The binder covered a broad surface of the 2-amino-4-ketopentanoate thiolase alpha subunit, from an unknown prokaryote: an exposed β-strand, the loops around it and a helical stretch near the C-terminus.

Target sequence: MSEKCKKDDWVEIHYVVLEARERTGDIPEDTRKVPLECWIKGWAEKEGTVGEEVTIRTPANRYVKGTLTRINPEYTHTFGPCASELSAIGQELRATLKEGK

Starting minibinder, 64 residues: GRVRVEVYIDNDPKVAAKLRPVLDDIPYARLEDPPLPGSNYYDVNVAVEKDGVVYLKTIRVERQ

Predicted structure:
Amino acid sequence: MSEKCKKDDWVEIHYVVLEARERTGDIPEDTRKVPLECWIKGWAEKEGTVGEEVTIRTPANRYVKGTLTRINPEYTHTFGPCASELSAIGQELRATLKEGK
Amino acid sequence: GRVRVEVYIDNDPKVAAKLRPVLDDIPYARLEDPPLPGSNYYDVNVAVEKDGVVYLKTIRVERQ
């Protein structure tokens, strides 16, 4: 049986932000070949099953649809890749976050 | 090991339009593009707003 969330559970969903064909601008050629994806957290609007499309309400009060991937994840987000590599870029990452959101 | 860090900026207005909703929910949203198989790099993608301009900043970490 697939894992299920209840209404108002804290969950993570996934959706595609940019398809590969939409990757324009001055970026590496291999980056143009893959989509840009988003994992975003919020509260489930209804009962749902992992792997199915659900709608969440985000902390910014946005309603977003995507594929349910995790139930009860950590509250804040990590940047994904191995933590050891992230330490090597910590200065640049901190500078980026100070420039904007 | 040593790593090389490269920074790329995508400020295409069409990209910017897709990124603005993501900006509203940092740090609860993360952006990824999956690395190609066999690659020696990771990309960290961040939506940034500066002076009213929204862009995608990619920080590439490449192992030497």

All structures and binding outcomes here were computed, not measured. Each variant was built on the current lead, initially the starting design, and residues belong to the binder unless marked as the target's.

## Variant 1: Y28V+Y41N

With Y28V+Y41N, the binder was predicted to bind about as well as before, so neither mutation was kept. In its loop, V28 lost the tyrosine's contacts with target Y75 and T76 but kept the backbone hydrogen bond to target K41, which needs no aromatic ring. On strand 3, N41 gave up a hydrogen bond to target D30.

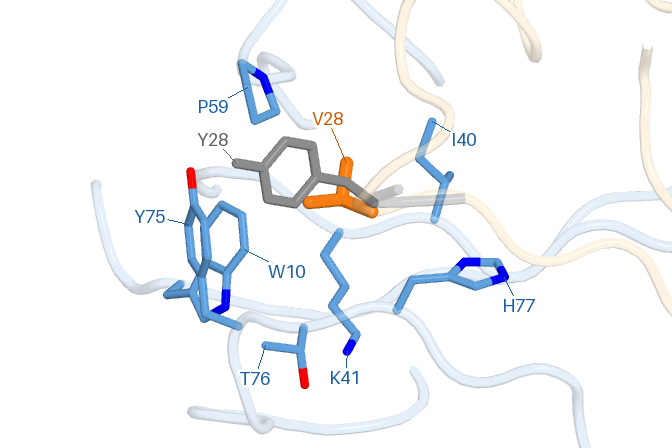
Y28V near target W10, K41, P59 and Y75, with the old side chain gray, the new one orange and target residues blue. Here and below, any dashes link polar atoms that lie close in one sampled model; a bond that most other predictions lack is treated as absent in the text.

## Variant 2: V15T+D24L+V61I

Judged against the current lead, V15T+D24L+V61I had a far looser predicted hold and was dropped. On the helix, V15 had rested against target L18 and D24 had grazed target A60 and R62, while V61 on strand 4 had met target E85 and I89. The variant could not be placed reliably, so contacts cannot explain the loss.

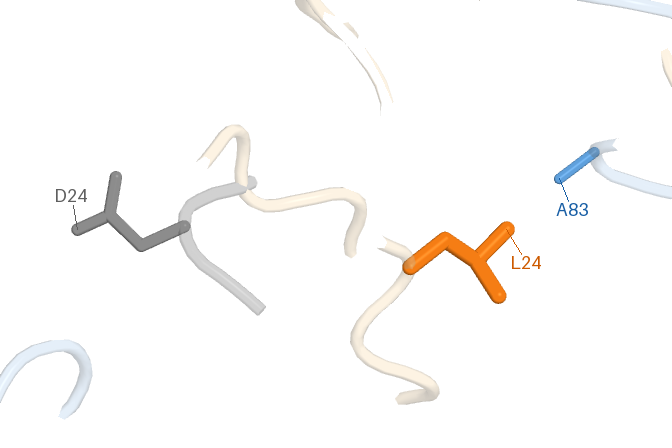
D24L with target A83, the old binder laid onto the new pose.

## Variant 3: R4N+A29S+E32P+L36P

For R4N+A29S+E32P+L36P, predicted binding was lower, and the lead stood. E32 on strand 2 had formed a backbone hydrogen bond with target E37. Proline has no amide hydrogen, which plausibly explains why that bond disappeared. The pose also shifted and loop residue 36 left target D30, so the blame cannot be pinned on one mutation.

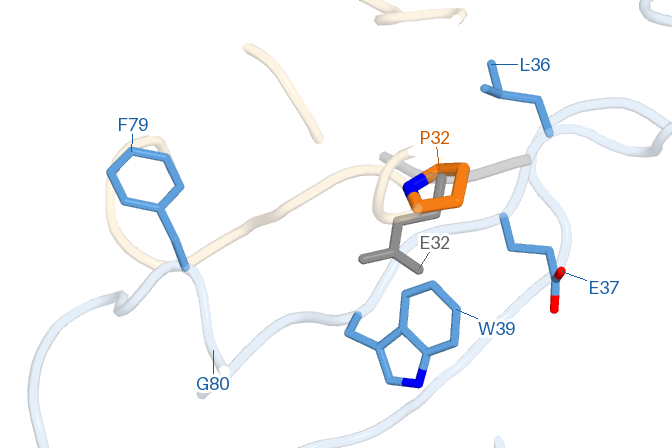
E32P beside target L36, E37 and W39.

## Variant 4: K18R+V44E

As for K18R+V44E, the modelled binder ended up binding about as well as before, and the pair was not adopted. R18 on the helix preserved the salt bridge to target E22 and added a hydrogen bond to the backbone of target V17. On strand 3, E44 stayed against target F79 but lost target I89.

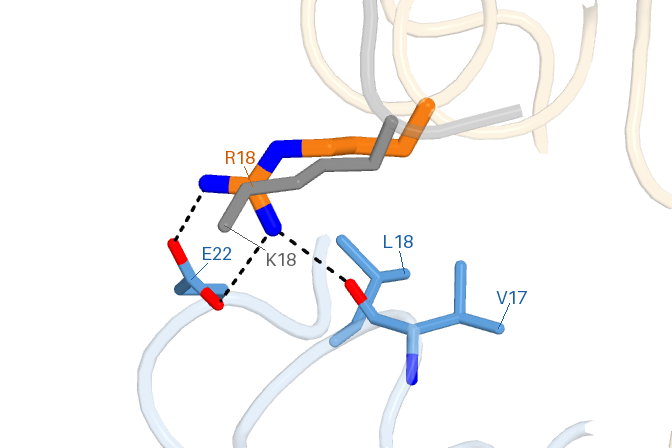
K18R with target V17, L18 and E22.

## Variant 5: V22I+P27E

Compared with the current lead, V22I+P27E had a firmer predicted hold, and it became the new lead. I22 on the helix brushed target Y15 and C38, as valine had, and just reached target I40. In the loop, E27 kept the backbone bond to target H77 but lost proline's contact with target T76. Better hydrophobic filling or a less constrained loop may have helped, though the contacts show no clear cause.

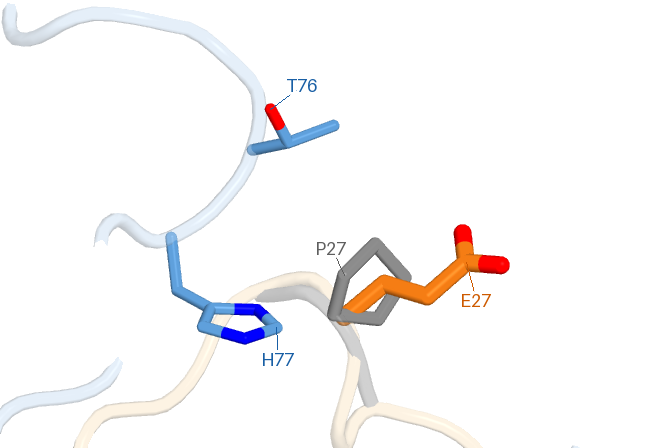
P27E beside target T76 and H77.

## Variant 6: D24Y+Y42K+K57N

Computed binding was lower for D24Y+Y42K+K57N, which was set aside. In the lead, D24 formed a salt bridge with target R62, and Y42 on strand 3 lay against target C82 and hydrogen-bonded to target E85. Their replacements made only glancing contacts. Position 57 on strand 4 had no stable partner before or after.

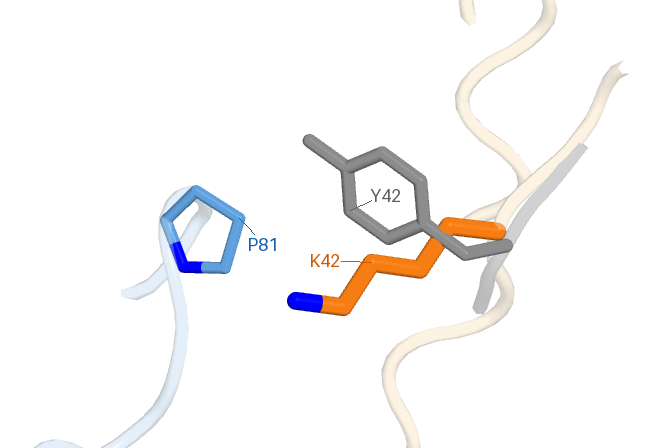
Y42K near target P81, with the old binder superimposed on the new pose.

## Variant 7: R2G+D12A+A29S+E32P

With R2G+D12A+A29S+E32P, the binder was predicted to bind worse, and nothing was carried forward. P32 again lacked the backbone bond to target E37, and loop residue A12 could not replace aspartate's hydrogen bond to target T24. S29 still met target I40 and position 2 stayed off the interface, making the lost bonds the likelier causes.

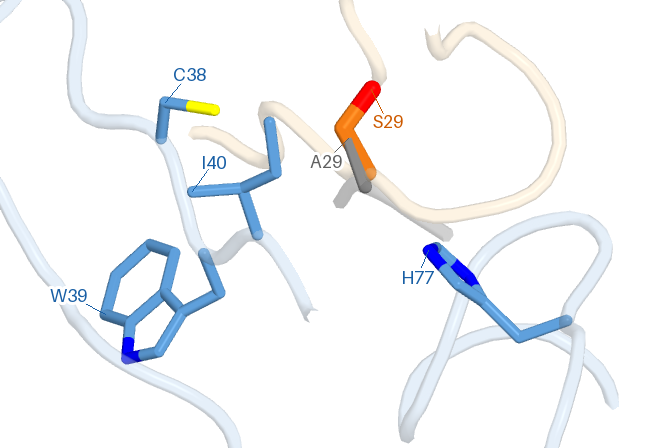
A29S among target C38, W39, I40 and H77.

## Variant 8: D24Q+D33S+Y42R

Against the current lead, the modelled hold of D24Q+D33S+Y42R was firmer, and all three mutations were kept. In the loop after strand 2, D33 had leaned on target T31, whereas S33 hydrogen-bonded to target R23 and the backbone of target P35. A small hydroxyl may suit that polar niche. Q24 gave up the salt bridge to target R62, but neighbouring D25 took it over. R42 had no stable contact in this model.

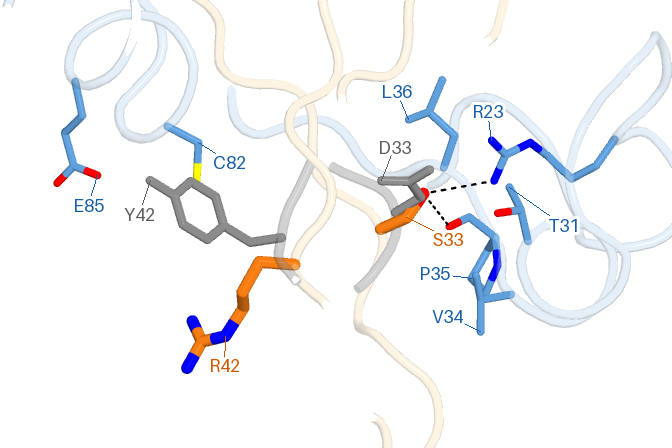
D33S and Y42R with target R23, T31, P35, C82 and E85.

## Variant 9: D12Y+Y28Q+Y41H+R60L

For D12Y+Y28Q+Y41H+R60L, predicted binding fell, leaving the lead unchanged. On strand 4, L60 still touched target P28 but lost arginine's salt bridge to target D30 and hydrogen bond to target T31. Y12 lost the hydrogen bond to target T24. Since Q28 and H41 preserved the earlier contacts, the missing polar interactions seem the better explanation.

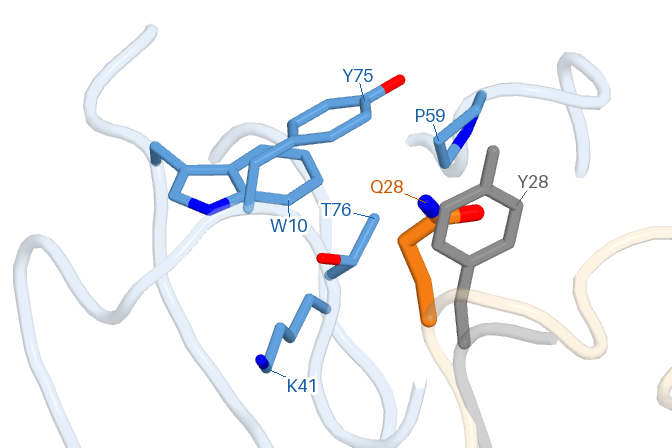
Y28Q among target W10, K41, P59 and Y75.

## Variant 10: V3Y+V15T+K50E+V61I

As for V3Y+V15T+K50E+V61I, the binder ended up with better predicted binding and took over as lead. V61 had no stable contact in the previous lead, while the longer I61 reached target L86 and I89, a plausible hydrophobic gain. T15 stayed against target L18, Y3 on strand 1 found no steady partner, and E50 on strand 3 sat near the like charge of target E99.

V15T and V61I had also appeared in variant 2. That casts suspicion on D24L there, although the backgrounds differed.

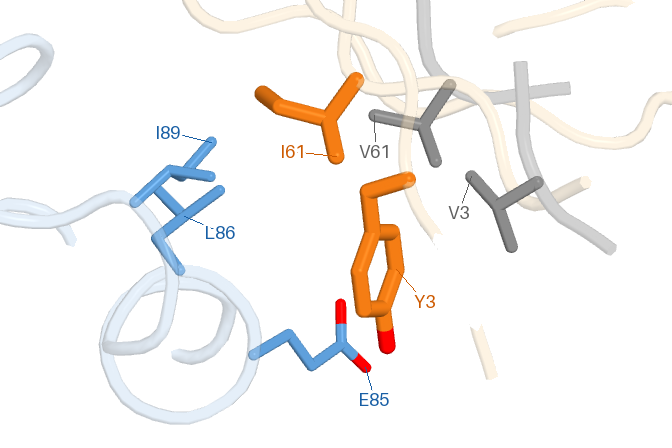
V61I and V3Y with target E85, L86 and I89.

## Variant 11: I26P+S33A+K57L

Next to the current lead, I26P+S33A+K57L had a looser computed hold and was discarded. A33 lost the hydrogen bonds to target R23 and P35, consistent with a useful role for the serine hydroxyl. Loop residue 26 traded contact with target K101 for a backbone bond to target H77, and L57 only skimmed target L93 and L97.

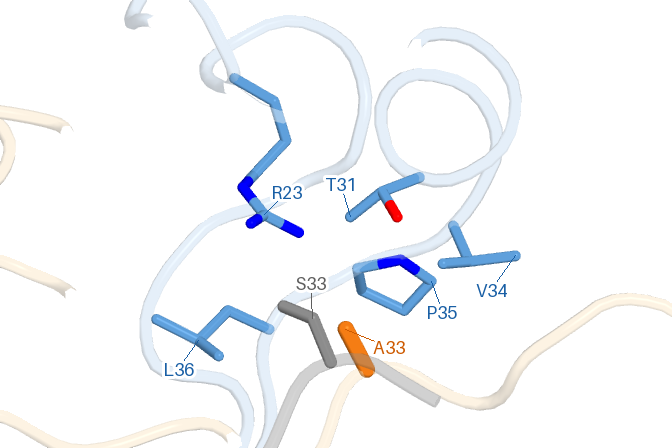
S33A beside target R23, T31, V34 and P35.

## Variant 12: T15I+R30Q+E50H+I61T

Predicted binding was lower for T15I+R30Q+E50H+I61T, so the lead stayed. Q30 on strand 2 kept its backbone pairing with target W39 but no longer lay against target W39 and H77. The smaller, more polar T61 held on to target L86 but lost target I89. Together, these losses may have outweighed any relief from removing the negative charge at position 50.

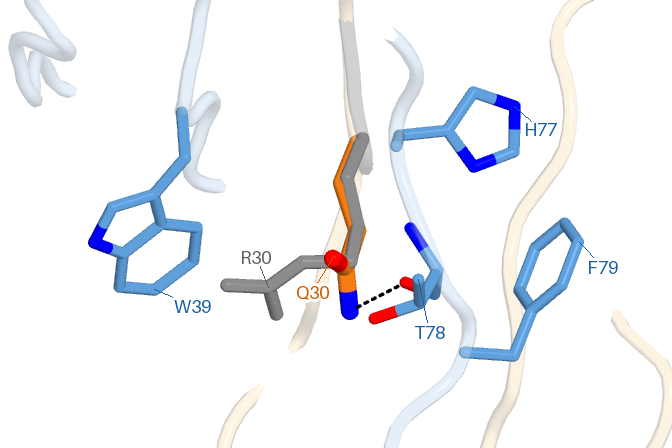
R30Q with target W39, H77 and T78.

## Variant 13: I26Q+E27T+Y28T

With I26Q+E27T+Y28T, the binder was expected to bind worse, and the mutations were dropped. The loop retained its backbone bonds to target H77 and K41, but Q26 lost target K101 and T28 lost target P59 and T76. Contacts also thinned elsewhere, including that of I61 with target I89, so no single cause stood out.

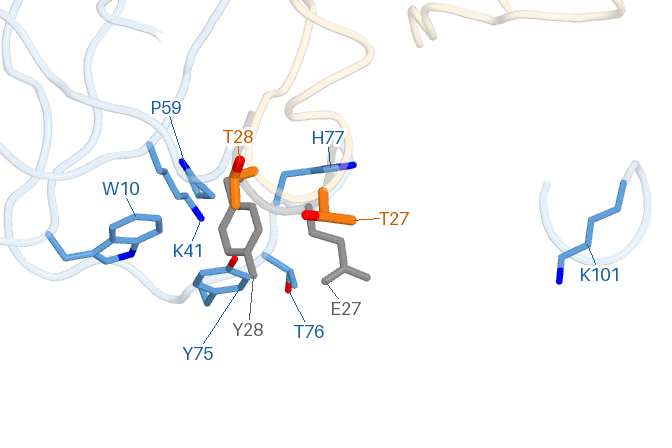
Y28T and E27T near target W10, K41, P59, Y75 and H77.

## Variant 14: K14N+Y28T+R42H+E50R

Judged against the current lead, the predicted hold of K14N+Y28T+R42H+E50R was neither firmer nor looser, and the lead remained. N14 on the helix largely withdrew from target L18, and position 42 exchanged the lead's salt bridge to target E85 for contact with target L86. R50 hydrogen-bonded to the backbone of target E99 and met target K101. Gains may have offset losses, and Y28T was tolerated in this company.

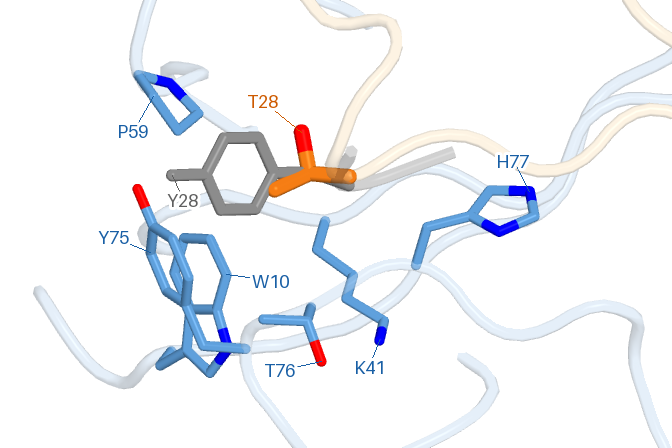
Y28T with target W10, K41, P59 and Y75.

## Variant 15: D12M+D25W

For D12M+D25W, predicted binding was far lower, and neither mutation was kept. D25 on the helix had hydrogen-bonded to target T58 and the backbone of target A60 while pairing with the charge of target R62. Tryptophan touched target W10, I40, K41, T58 and P59, but its bulk apparently could not replace that carboxylate network. M12 also lost the hydrogen bond to target T24, so both may have contributed.

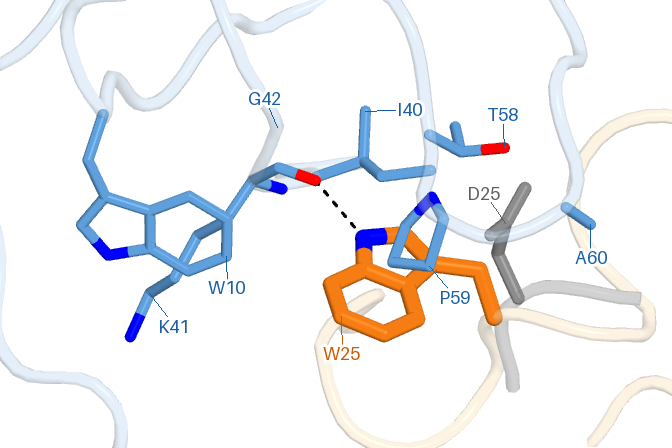
D25W among target W10, I40, K41, T58 and A60.

## Variant 16: S33Y+R60Y

As for S33Y+R60Y, the modelled binder probably ended up binding worse, and it did not replace the lead. Y33 kept a hydrogen bond to target R23 and packed more widely, but lost the bond to the backbone of target P35. Like leucine earlier, Y60 touched target P28 without arginine's polar links to target D30 and T31.

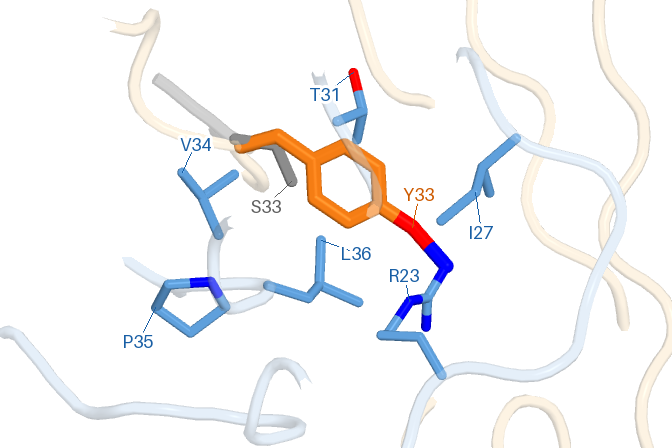
S33Y with target R23, T31, V34, P35 and L36.

## Variant 17: V5I+I26S+E27H+R30S

Relative to the current lead, V5I+I26S+E27H+R30S had much the same computed hold and was not adopted. H27 and S30 maintained the backbone bonds to target H77 and W39, respectively. S26 lost target K101 and S30 lost the packing against target W39, perhaps balanced by I5 on strand 1 settling against target I89 and L93.

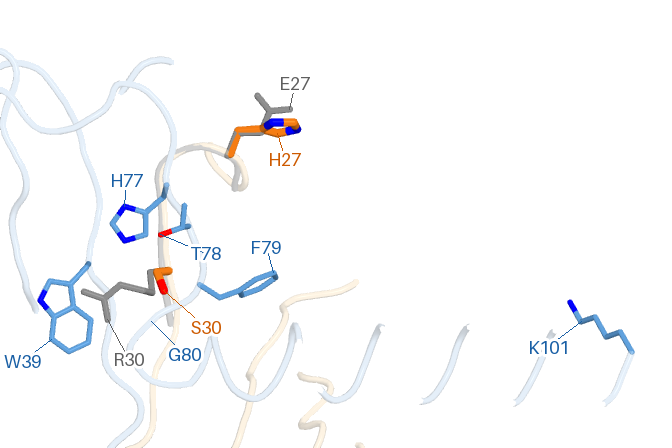
R30S and E27H near target W39, H77 and T78.

## Variant 18: Y8I+I26Q+S33Y

Predicted binding was lower for Y8I+I26Q+S33Y, and the lead was retained. I8 on strand 1 still met target P28, while Q26 only grazed target K101. Y33 again lacked serine's bond to the backbone of target P35, suggesting that extra bulk there was a poor trade.

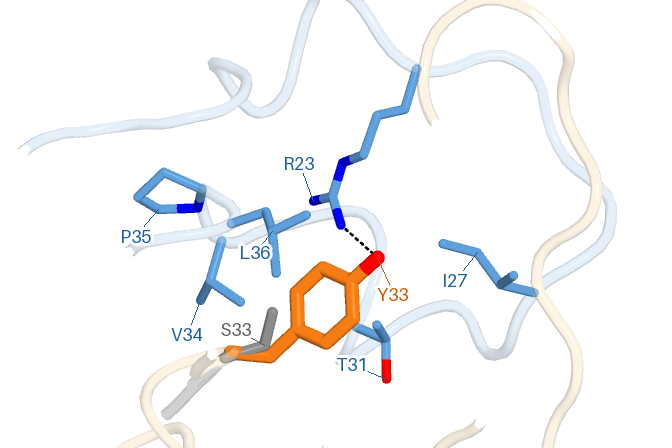
S33Y beside target R23, I27, V34 and P35.

## What the predictions favored

The best design was variant 10, which carried V3Y+V15T+V22I+D24Q+P27E+D33S+Y42R+K50E+V61I. Its predicted binding was far better than the start's, with a confidently modelled interface.

Final sequence: GRYRVEVYIDNDPKTAAKLRPILQDIEYARLESPPLPGSNYRDVNVAVEEDGVVYLKTIRIERQ

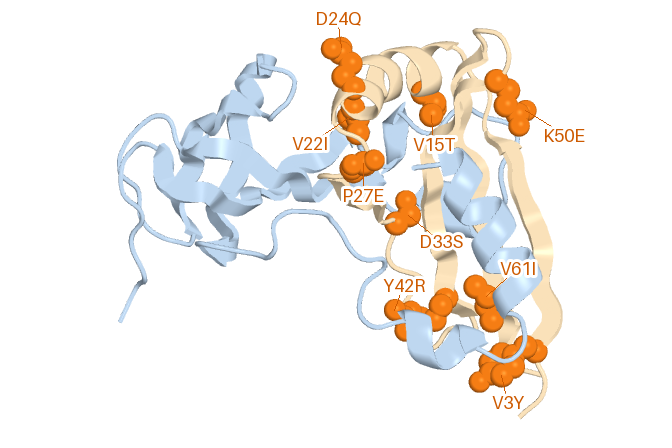
The whole final complex, with the target pale blue, the binder pale orange and side chains that differ from the start as orange spheres.

Because mutations always came in groups, preferences at single positions are inferences. The modelled interface rested on backbone pairing of binder positions 28, 30 and 32 with target K41, W39 and E37, and of position 27 with target H77. Side chains at 27, 28 and 30 could vary in some combinations.

Around that pairing, the predictions favored specific polar side chains: aspartate at 25 for target T58, A60 and R62, aspartate at 12 for target T24, serine at 33 for target R23 and P35, and arginine at 60 for target D30 and T31. They also favored designs with isoleucine at 22, by target V17, and at 61, against target L86 and I89.

They argued against proline at 32 (always tested with A29S), large hydrophobic residues at 24 or 25, and swapping the polar side chains at 12, 33 or 60 for ones that mainly offer packing.